# Nanobody variants against an MBL fold metallo-hydrolase

The target is an MBL fold metallo-hydrolase from a Bacteroidota bacterium.

Target sequence: MNLPIRFIGAGGAHDIHLGNSAALVEWEGKTFLIDCGFTVYPRLVQLQLVERIDAVLITHLHDDHIGSLSALLYHRHFLSKLPPVPVLVGNDELFAKLYTYLHFLMGQVERFAQIKRVEAYASYISAISTTGMHAPHMPSSAYVFSSGEMHLLYSGDIGTPVPVLRDPAWVAQHQPLYVFHDVAFQRTPTHCYYEDLYPFMQSARIWGYHCDPAQAPEGLQIPLVHDKFMV

Starting nanobody, numbered sequentially along the chain: QVQLQESGGGSVQAGGSLRLSCVASGSISKIIMMDWYRQAPGKQRELVAGIYSSGDTEYGDFVKGRFTISRDNAKNTVYLQMDSLKPEDTAVYYCAAPVLGKNGYAQVYWGHGTQVTVSS

Co-folded model of the target and the binder:
């Protein structure tokens, strides 16, 4: 199966070799980067992809998801001479905290980025708030890309299955559904335990990321992005 | 501190118009964006319209060109012109804004809401 997504990295915060979790999504003739942790900008340079990004989506504000965002923005502005890139968020709390972060770091945020909600950018991207479902009081979001042919859900970091998966009406309205989901191989409050996704495999095609495949249990029923979806 | 205050709500017949205002006051460096949300009884709060400091606007799908958001930067005020009102537009309308305070932090502020009632 050939879906329009490739992972720049698919590991957790401490996994330098697999890289911080981030993906490129090709949709409606545009290239979207989801997250920009501290390993991501260097990989984009190596791959010559910095200038090809049309917009950036941010799932939440841990440094393994935003830690090189300012480096990407500076490179595009000073080296590539490009206009401010859209940086897309799923809710106002994430907007305000991201703006504060970039304001302290860069000063005039609008020179480097146009922070917007995803709905202001395009009708084919929607957000699901996951605030508080990964870390207490952390604003966060999952993202859905939709077309007449498919729906692609990117979970971000989350301690449970994304809530819309438990809503039969939503699932029925979003077919065929392809899900890229945060997976842990041990129960933790901050990442989704892999077996908790099994009930949803009949109504969606699900791949796990944000994990180390070497630690995958025998008999794992969810394929991992590391096999087919790495850049 | 930053405060948002809505006004302009009320009762109107279907097909009528209302203009809502939201005034921001307090220790403000920049109003980054201002939004209108609405919440009907028993329903989730939903985005009605938003306007960015750039002047760019966004609207909820149900608006269908009936509402217009605008801003007056000199008065720190945002307006929602609501035309062709329908009974299903009945809700409490809230102003919300990410505002950069003079302390250098951006925070989301909410107004207390203003009731809009559209009778058939």
């Amino acid at each position: 199966m050939n879906l329009p997504i490739r992972f720049i990295g698919a590991g957790g915060a401490h996994d330098i070799h697999l890289g911080n979790s981030a993906a490129l999504v090709e949709w409606e003739g545009k290239t979207f980067l989801i997250d920009c942790g501290f390993t991501v900008y260097p990989r984009l340079v190596q791959l010559q992809l910095v200038e090809r990004i049309d917009a950036v989506l941010i799932t939440h504000l841990h440094d393994d998801h935003i830690g090189s965002l300012s480096a990407l923005l500076y490179h595009r502005h000073f080296l590539s001479k490009l206009p401010p890139v859209p940086v897309l968020v799923g809710n106002d709390e994430l907007f305000a905290k991201l703006y504060t972060y970039l304001h302290f770091l860069m000063g005039q945020v609008e020179r480097f980025a146009q922070i917007k909600r995803v709905e202001a950018y395009a009708s084919y991207i929607s957000a699901i708030s996951t605030t508080g479902m990964h870390a207490p009081h952390m604003p966060s979001s999952a993202y859905v890309f939709s077309s007449g042919e498919m729906h692609l859900l990117y979970s971000g970091d989350i301690g449970t299955p994304v809530p819309v998966l438990r809503d039969p009406a939503w699932v029925a309205q979003h077919q065929p559904l392809y899900v890229f989901h945060d997976v842990a191989f041990q129960r933790t409050p901050t990442h989704c335990y892999y077996e908790d996704l099994y009930p949803f495999m009949q109504s969606a095609r699900i791949w796990g990321y944000h994990c180390d495949p070497a630690q995958a249990p025998e008999g794992l029923q969810i394929p991992l992005v590391h096999d087919k979806f790495m850049v | 501190q930053v405060q948002l205050q809505e006004s302009g709500g009320g009762s109107v017949q279907a097909g009528g118009s209302l203009r809502l205002s939201c005034v921001a006051s307090g220790s403000i460096s920049k109003i980054i964006m201002m939004d209108w949300y609405r919440q009907a009884p028993g329903k989730q709060r939903e985005l009605v319209a938003g306007i960015y400091s750039s002047g760019d606007t966004e609207y909820g799908d149900f608006v269908k060109g009936r509402f217009t958001i605008s801003r007056d930067n000199a008065k720190n005020t945002v307006y929602l012109q609501m035309d062709s009102l329908k009974p299903e537009d009945t809700a409490v309308y809230y102003c919300a804004a990410p505002v950069l305070g003079k302390n250098g932090y951006a925070q989301v502020y909410w107004g207390h809401g203003t009731q809009v009632t559209v009778s058939s």

All structures and outcomes here are computed predictions, not measurements.

## 1. Y105H and V108F

Both substitutions lie in the binder's CDR3. The starting design has no reliable pose, so neither old residue has a known partner.

Predicted affinity improves greatly, and this variant becomes the incumbent. H105 rests on target T100, while F108 lies against target D92, F95 and R117. The larger ring at 108 may supply missing nonpolar surface, though either substitution could be responsible.

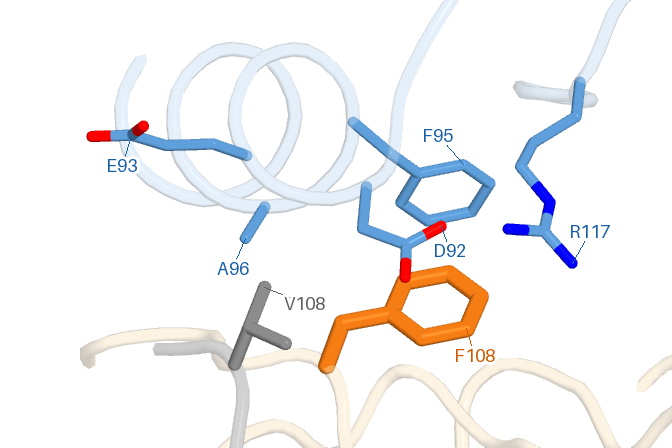
V108F beside target D92, F95 and R117, with the old side chain gray, the new one orange and target residues blue. Dashes in these pictures mark polar contacts in a single prediction; only those that persist from model to model count as bonds in the text.

## 2. Y52F, E58D and A106E

In CDR2, Y52 lies against target Q114 and K116, and E58 forms a salt bridge with K116. In CDR3, A106 sits on target A96 and Y99, with a backbone hydrogen bond to T100.

Predicted recognition of the target is far poorer, and the incumbent stays. No dependable pose remains. Glutamate at 106 plausibly puts bulk and charge into a snug site, but the lost hydroxyl at 52 and shorter acid at 58 may also matter.

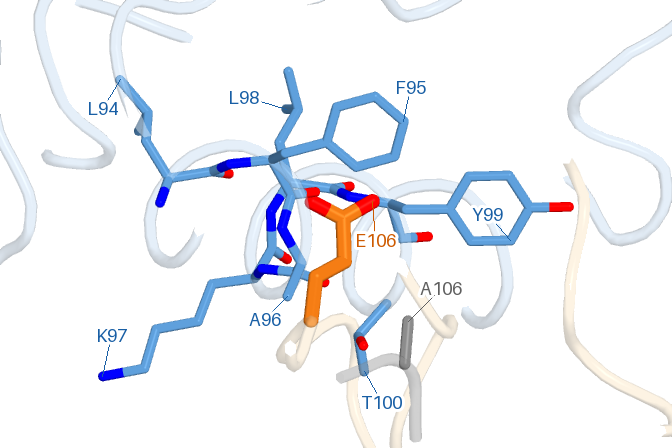
A106E laid onto the earlier design's pose, near target A96, Y99 and T100.

## 3. M33V and F108V

M33 in CDR1 touches target F95, and F108 covers target D92, F95 and R117.

The variant is expected to associate much less readily than the incumbent and is dropped. It cannot be placed with confidence. Shrinking both side chains together may leave too little surface against F95 in this background.

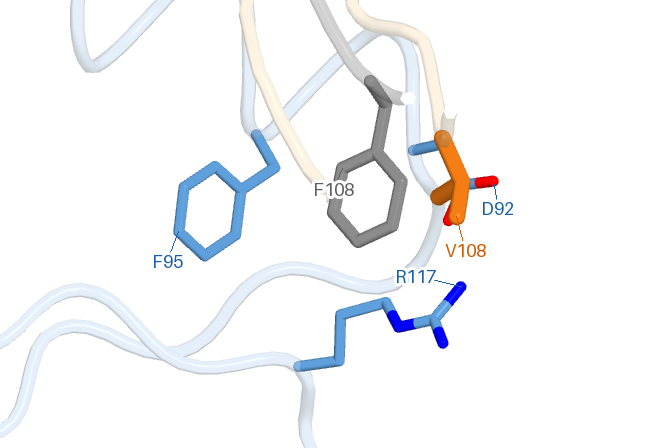
F108V laid onto the earlier design's pose, with target D92, F95 and R117.

## 4. I32Y, Y52H and D56E

I32 in CDR1 packs against target F95 and Y99. In CDR2, Y52 meets target Q114 and K116, and D56 hydrogen-bonds to Q114.

After these substitutions, modelled affinity is far lower, so the incumbent stands. The pose becomes uncertain. Tyrosine may be too large between the target's rings, and histidine offers less surface at 52, but the effects cannot be separated.

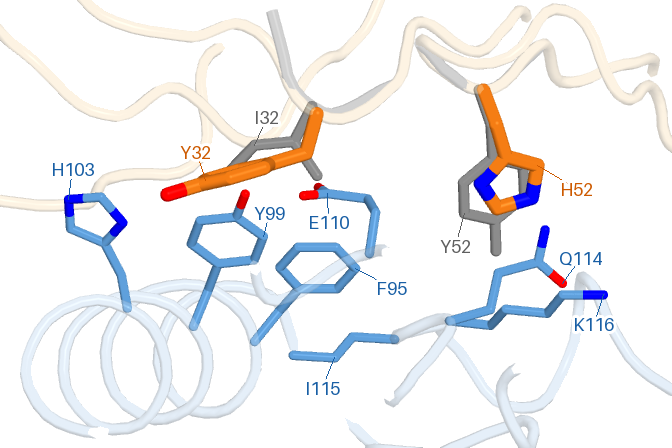
Y52H and I32Y laid onto the earlier design's pose, near target F95, Y99, Q114 and K116.

## 5. M33V, P98I and H105Y

M33 and the CDR3 residue P98 both touch target F95, while H105 touches target T100.

The prediction is enhanced binding, and all three substitutions carry forward. V33 still meets F95, I98 spans target D92, F95 and A96, and Y105 reaches target T100 and F104. Binder Y52 gains packing on target F95 and A120 and a hydrogen bond to the R117 backbone. Binder Y52 and D56 let go of target Q114, and binder L47 leaves A120.

Isoleucine's broader coverage of the helix is a plausible cause, though it is not isolated. M33V is evidently acceptable in this company.

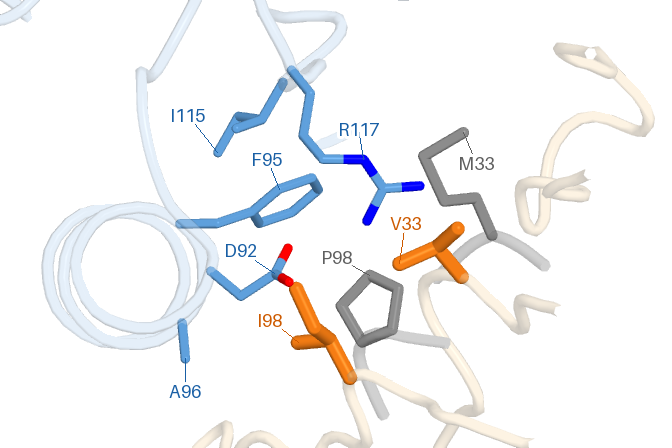
P98I and M33V with target D92, F95 and A96.

## 6. V33L and D35E

Both sites are in CDR1. V33 contacts target F95, and D35 forms a salt bridge with target R117.

Predicted affinity declines from the incumbent, which is kept. L33 and E35 preserve those contacts, but E35 also sits near the like charge of target D92. Binder E58 loses its R117 salt bridge and gains a hydrogen bond to the target's A120 backbone. The longer acid may upset the charge arrangement around R117, although leucine could contribute.

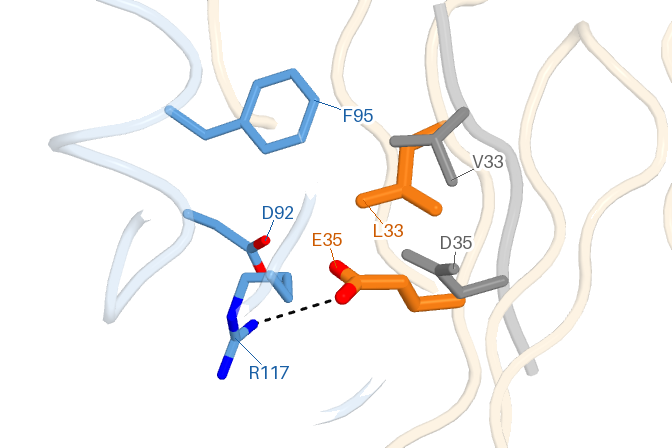
D35E and V33L with target D92, F95 and R117.

## 7. I98V, L100Y and A106I

All three sites belong to CDR3. I98 covers target D92, F95 and A96, and L100 lies on target Y99 and H103. A106 fits against target A96 and Y99 and bonds to T100 through backbone.

Recognition is computed to be much poorer, and the variant is set aside. No trustworthy pose emerges. Valine trims the packing at 98, while the other substitutions may crowd the helix. Crowding at 106 would also fit the A106E variant.

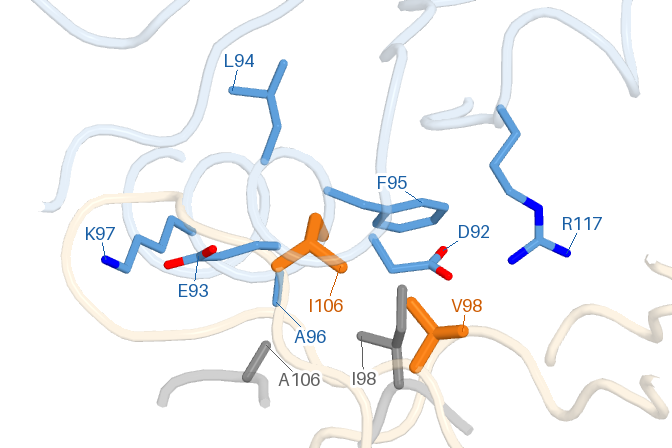
A106I and I98V laid onto the earlier design's pose, near target D92, F95 and A96.

## 8. I98Y, A106T and F108A

I98 and A106 hold the target helix around F95, A96 and Y99, while F108 now touches only target D92.

This variant is predicted to associate far less readily, leaving the incumbent in place. The binder adopts a different pose. Y98 and T106 lie on target Y74 and F78, Y98 hydrogen-bonds to the backbone of target M106, and A108 grazes Y74. The reshaped loop probably no longer fits its original site, and the new contacts appear not to compensate.

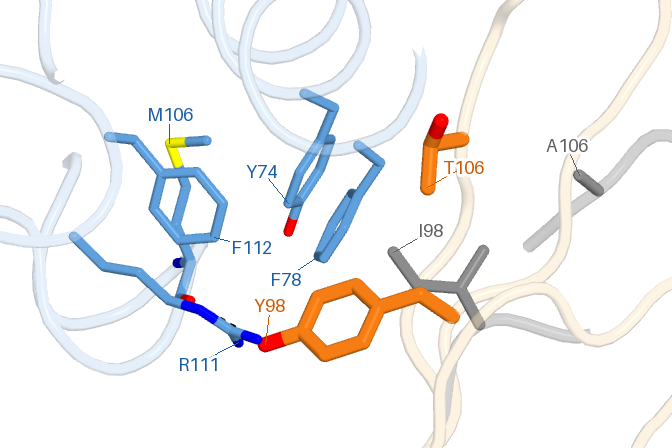
I98Y and A106T near target Y74, F78 and M106, with the old binder laid onto the new pose.

## 9. Q107N

Q107 in CDR3 only brushes target A96.

After Q107N, predicted affinity is about the same, and the incumbent keeps glutamine. N107 touches A96 just as lightly, suggesting that amide length matters little at this peripheral position.

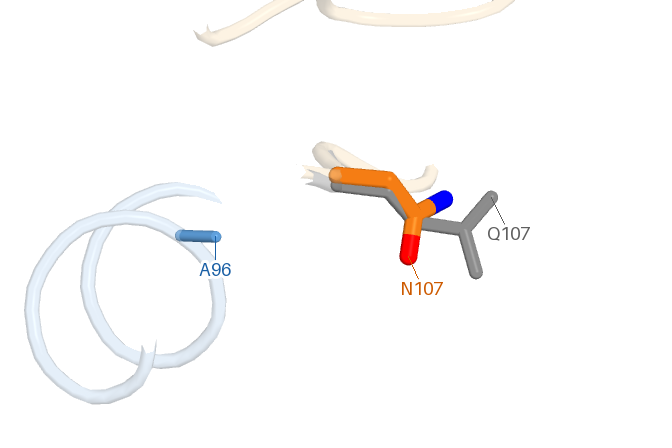
Q107N beside target A96.

## 10. D35P, S53E and F108S

D35 pairs with target R117, S53 in CDR2 grazes target E110, and F108 rests on target D92.

The prediction is reduced binding, so nothing carries forward. P35 has no stable contact, E53 brings negative charge near E110, and S108 only skims target D92 and A96. Binder Y52 loses its hold on target F95, R117 and A120. In the framework, Y37 gains a hydrogen bond to target R117, and L47 meets target E119 and A120. The lost salt bridge, added repulsion and loosened Y52 could each contribute.

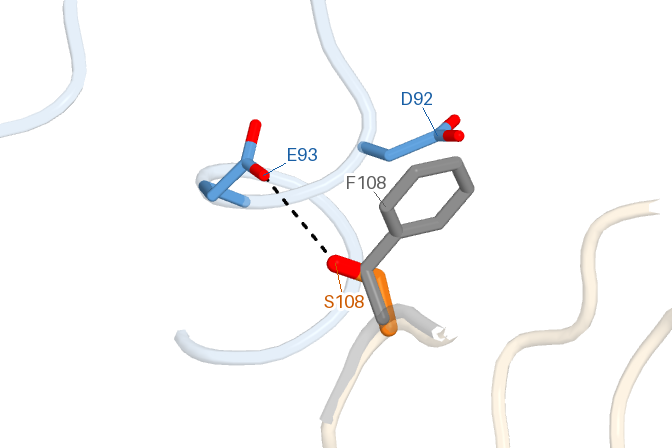
F108S with target D92 and E93.

## 11. Y52N

Y52 packs against target F95, K116 and A120 and hydrogen-bonds to the R117 backbone.

Computed affinity falls sharply, and the incumbent remains. N52 makes no lasting contact, and binder D56 loses its salt bridge with target K116. This single substitution isolates the importance of Y52. Asparagine can form hydrogen bonds but probably lacks the reach and flat surface needed here.

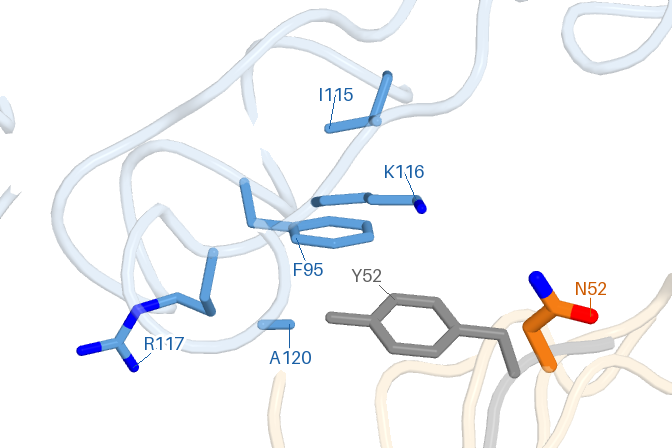
Y52N with target F95, K116, R117 and A120.

## 12. F108V

F108 in CDR3 packs against target D92.

Predicted recognition is better, and this variant becomes the incumbent. V108 keeps the D92 contact, while binder D35 now sits near that same acid. These contacts do not explain the gain.

Background matters here, since variant 3 also had valine at 33 and 108 and fared badly. With I98 now covering target F95, a large ring at 108 may no longer be needed.

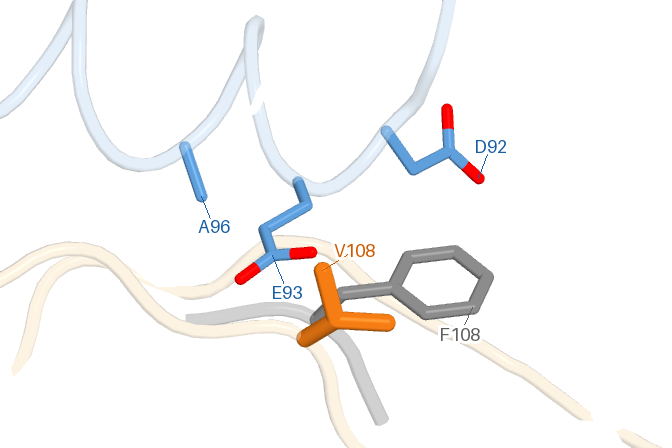
F108V with target D92, E93 and A96.

## 13. Y52T

Y52 still links target F95, K116 and A120 with the R117 backbone.

The variant is expected to associate much less readily, and tyrosine stays. T52 holds no steady contact, and binder E58 ends up near the like charge of target E119. Threonine retains a hydroxyl but, like asparagine, seems too short to span the site.

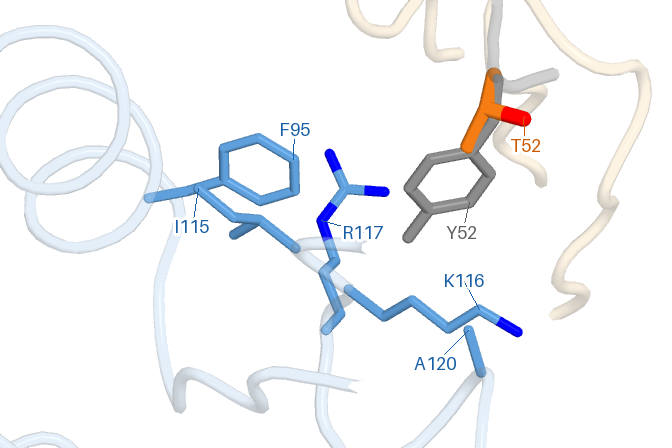
Y52T with target F95, K116, R117 and A120.

## 14. K30Y, D56N and Y105P

K30 in CDR1 forms a salt bridge with target E110, and D56 forms one with target K116. Y105 rests on target T100.

After these substitutions, modelled affinity is far lower, and the incumbent is retained. The binder has no convincing placement. The charges behind both salt bridges are gone, and proline may distort CDR3 beside A106, so the cause is unresolved.

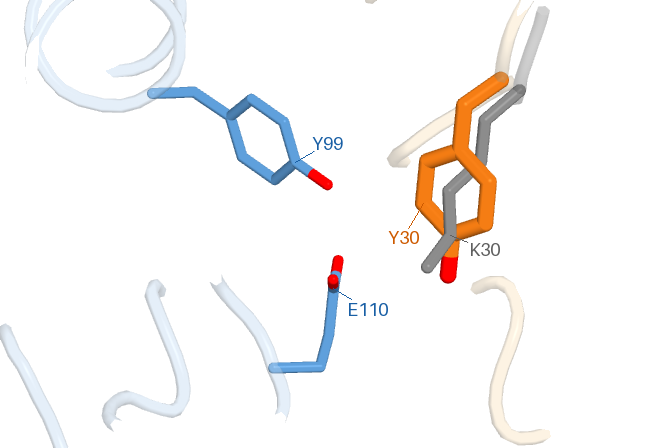
K30Y laid onto the earlier design's pose, with target Y99 and E110.

## 15. I32L

I32 lies against target F95 and Y99.

The prediction is essentially unchanged binding, so isoleucine stays. L32 meets the same rings, and binder Y52 gains a hydrogen bond to target R117. Either aliphatic shape appears to serve.

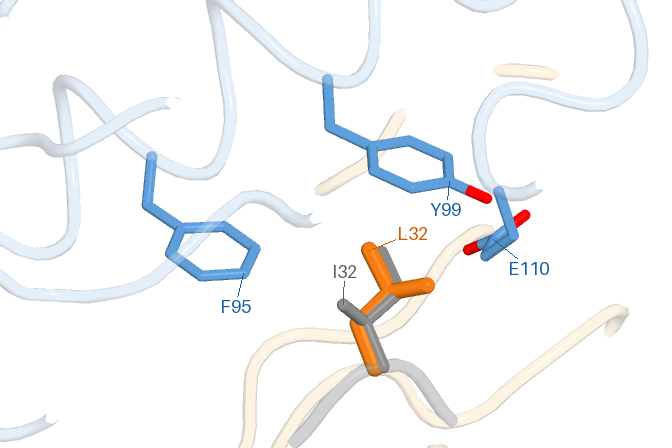
I32L with target F95, Y99 and E110.

## The resulting design

Variant 12 is the best overall, with a confidently modelled interface and far better predicted binding than the start. Positions 105 and 108 have returned to their original residues, leaving M33V and P98I as the only net substitutions.

Final sequence: QVQLQESGGGSVQAGGSLRLSCVASGSISKIIVMDWYRQAPGKQRELVAGIYSSGDTEYGDFVKGRFTISRDNAKNTVYLQMDSLKPEDTAVYYCAAIVLGKNGYAQVYWGHGTQVTVSS

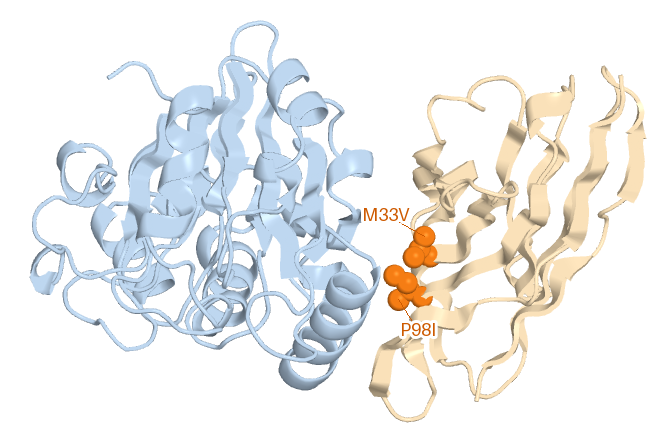
The final complex, with the target pale blue, the binder pale orange and side chains that differ from the start as orange spheres.

## What this target wants

The predictions favor nonpolar coverage of the target helix from D92 to H103, especially F95 and Y99. On the binder, this means isoleucine or leucine at 32, isoleucine at 98, leucine at 100 and a small alanine at 106, with Y105 resting on target T100. Valine suits 33, and beats phenylalanine at 108 in the background containing I98.

The clearest single requirement is binder Y52, which joins target F95 to the K116 and R117 strand. Complementary charges surround this core: binder K30 pairs with target E110, D56 with K116, and D35 and E58 with R117. Framework Y37 adds a hydrogen bond to target D92.

Above all, the predictions argue against short polar residues at binder position 52. More tentatively, because these substitutions came in groups, they disfavor aromatic bulk at 32, 98 or 100, anything larger at 106, removing the paired charges, and glutamate at 35 or 53, close to the target's own acids.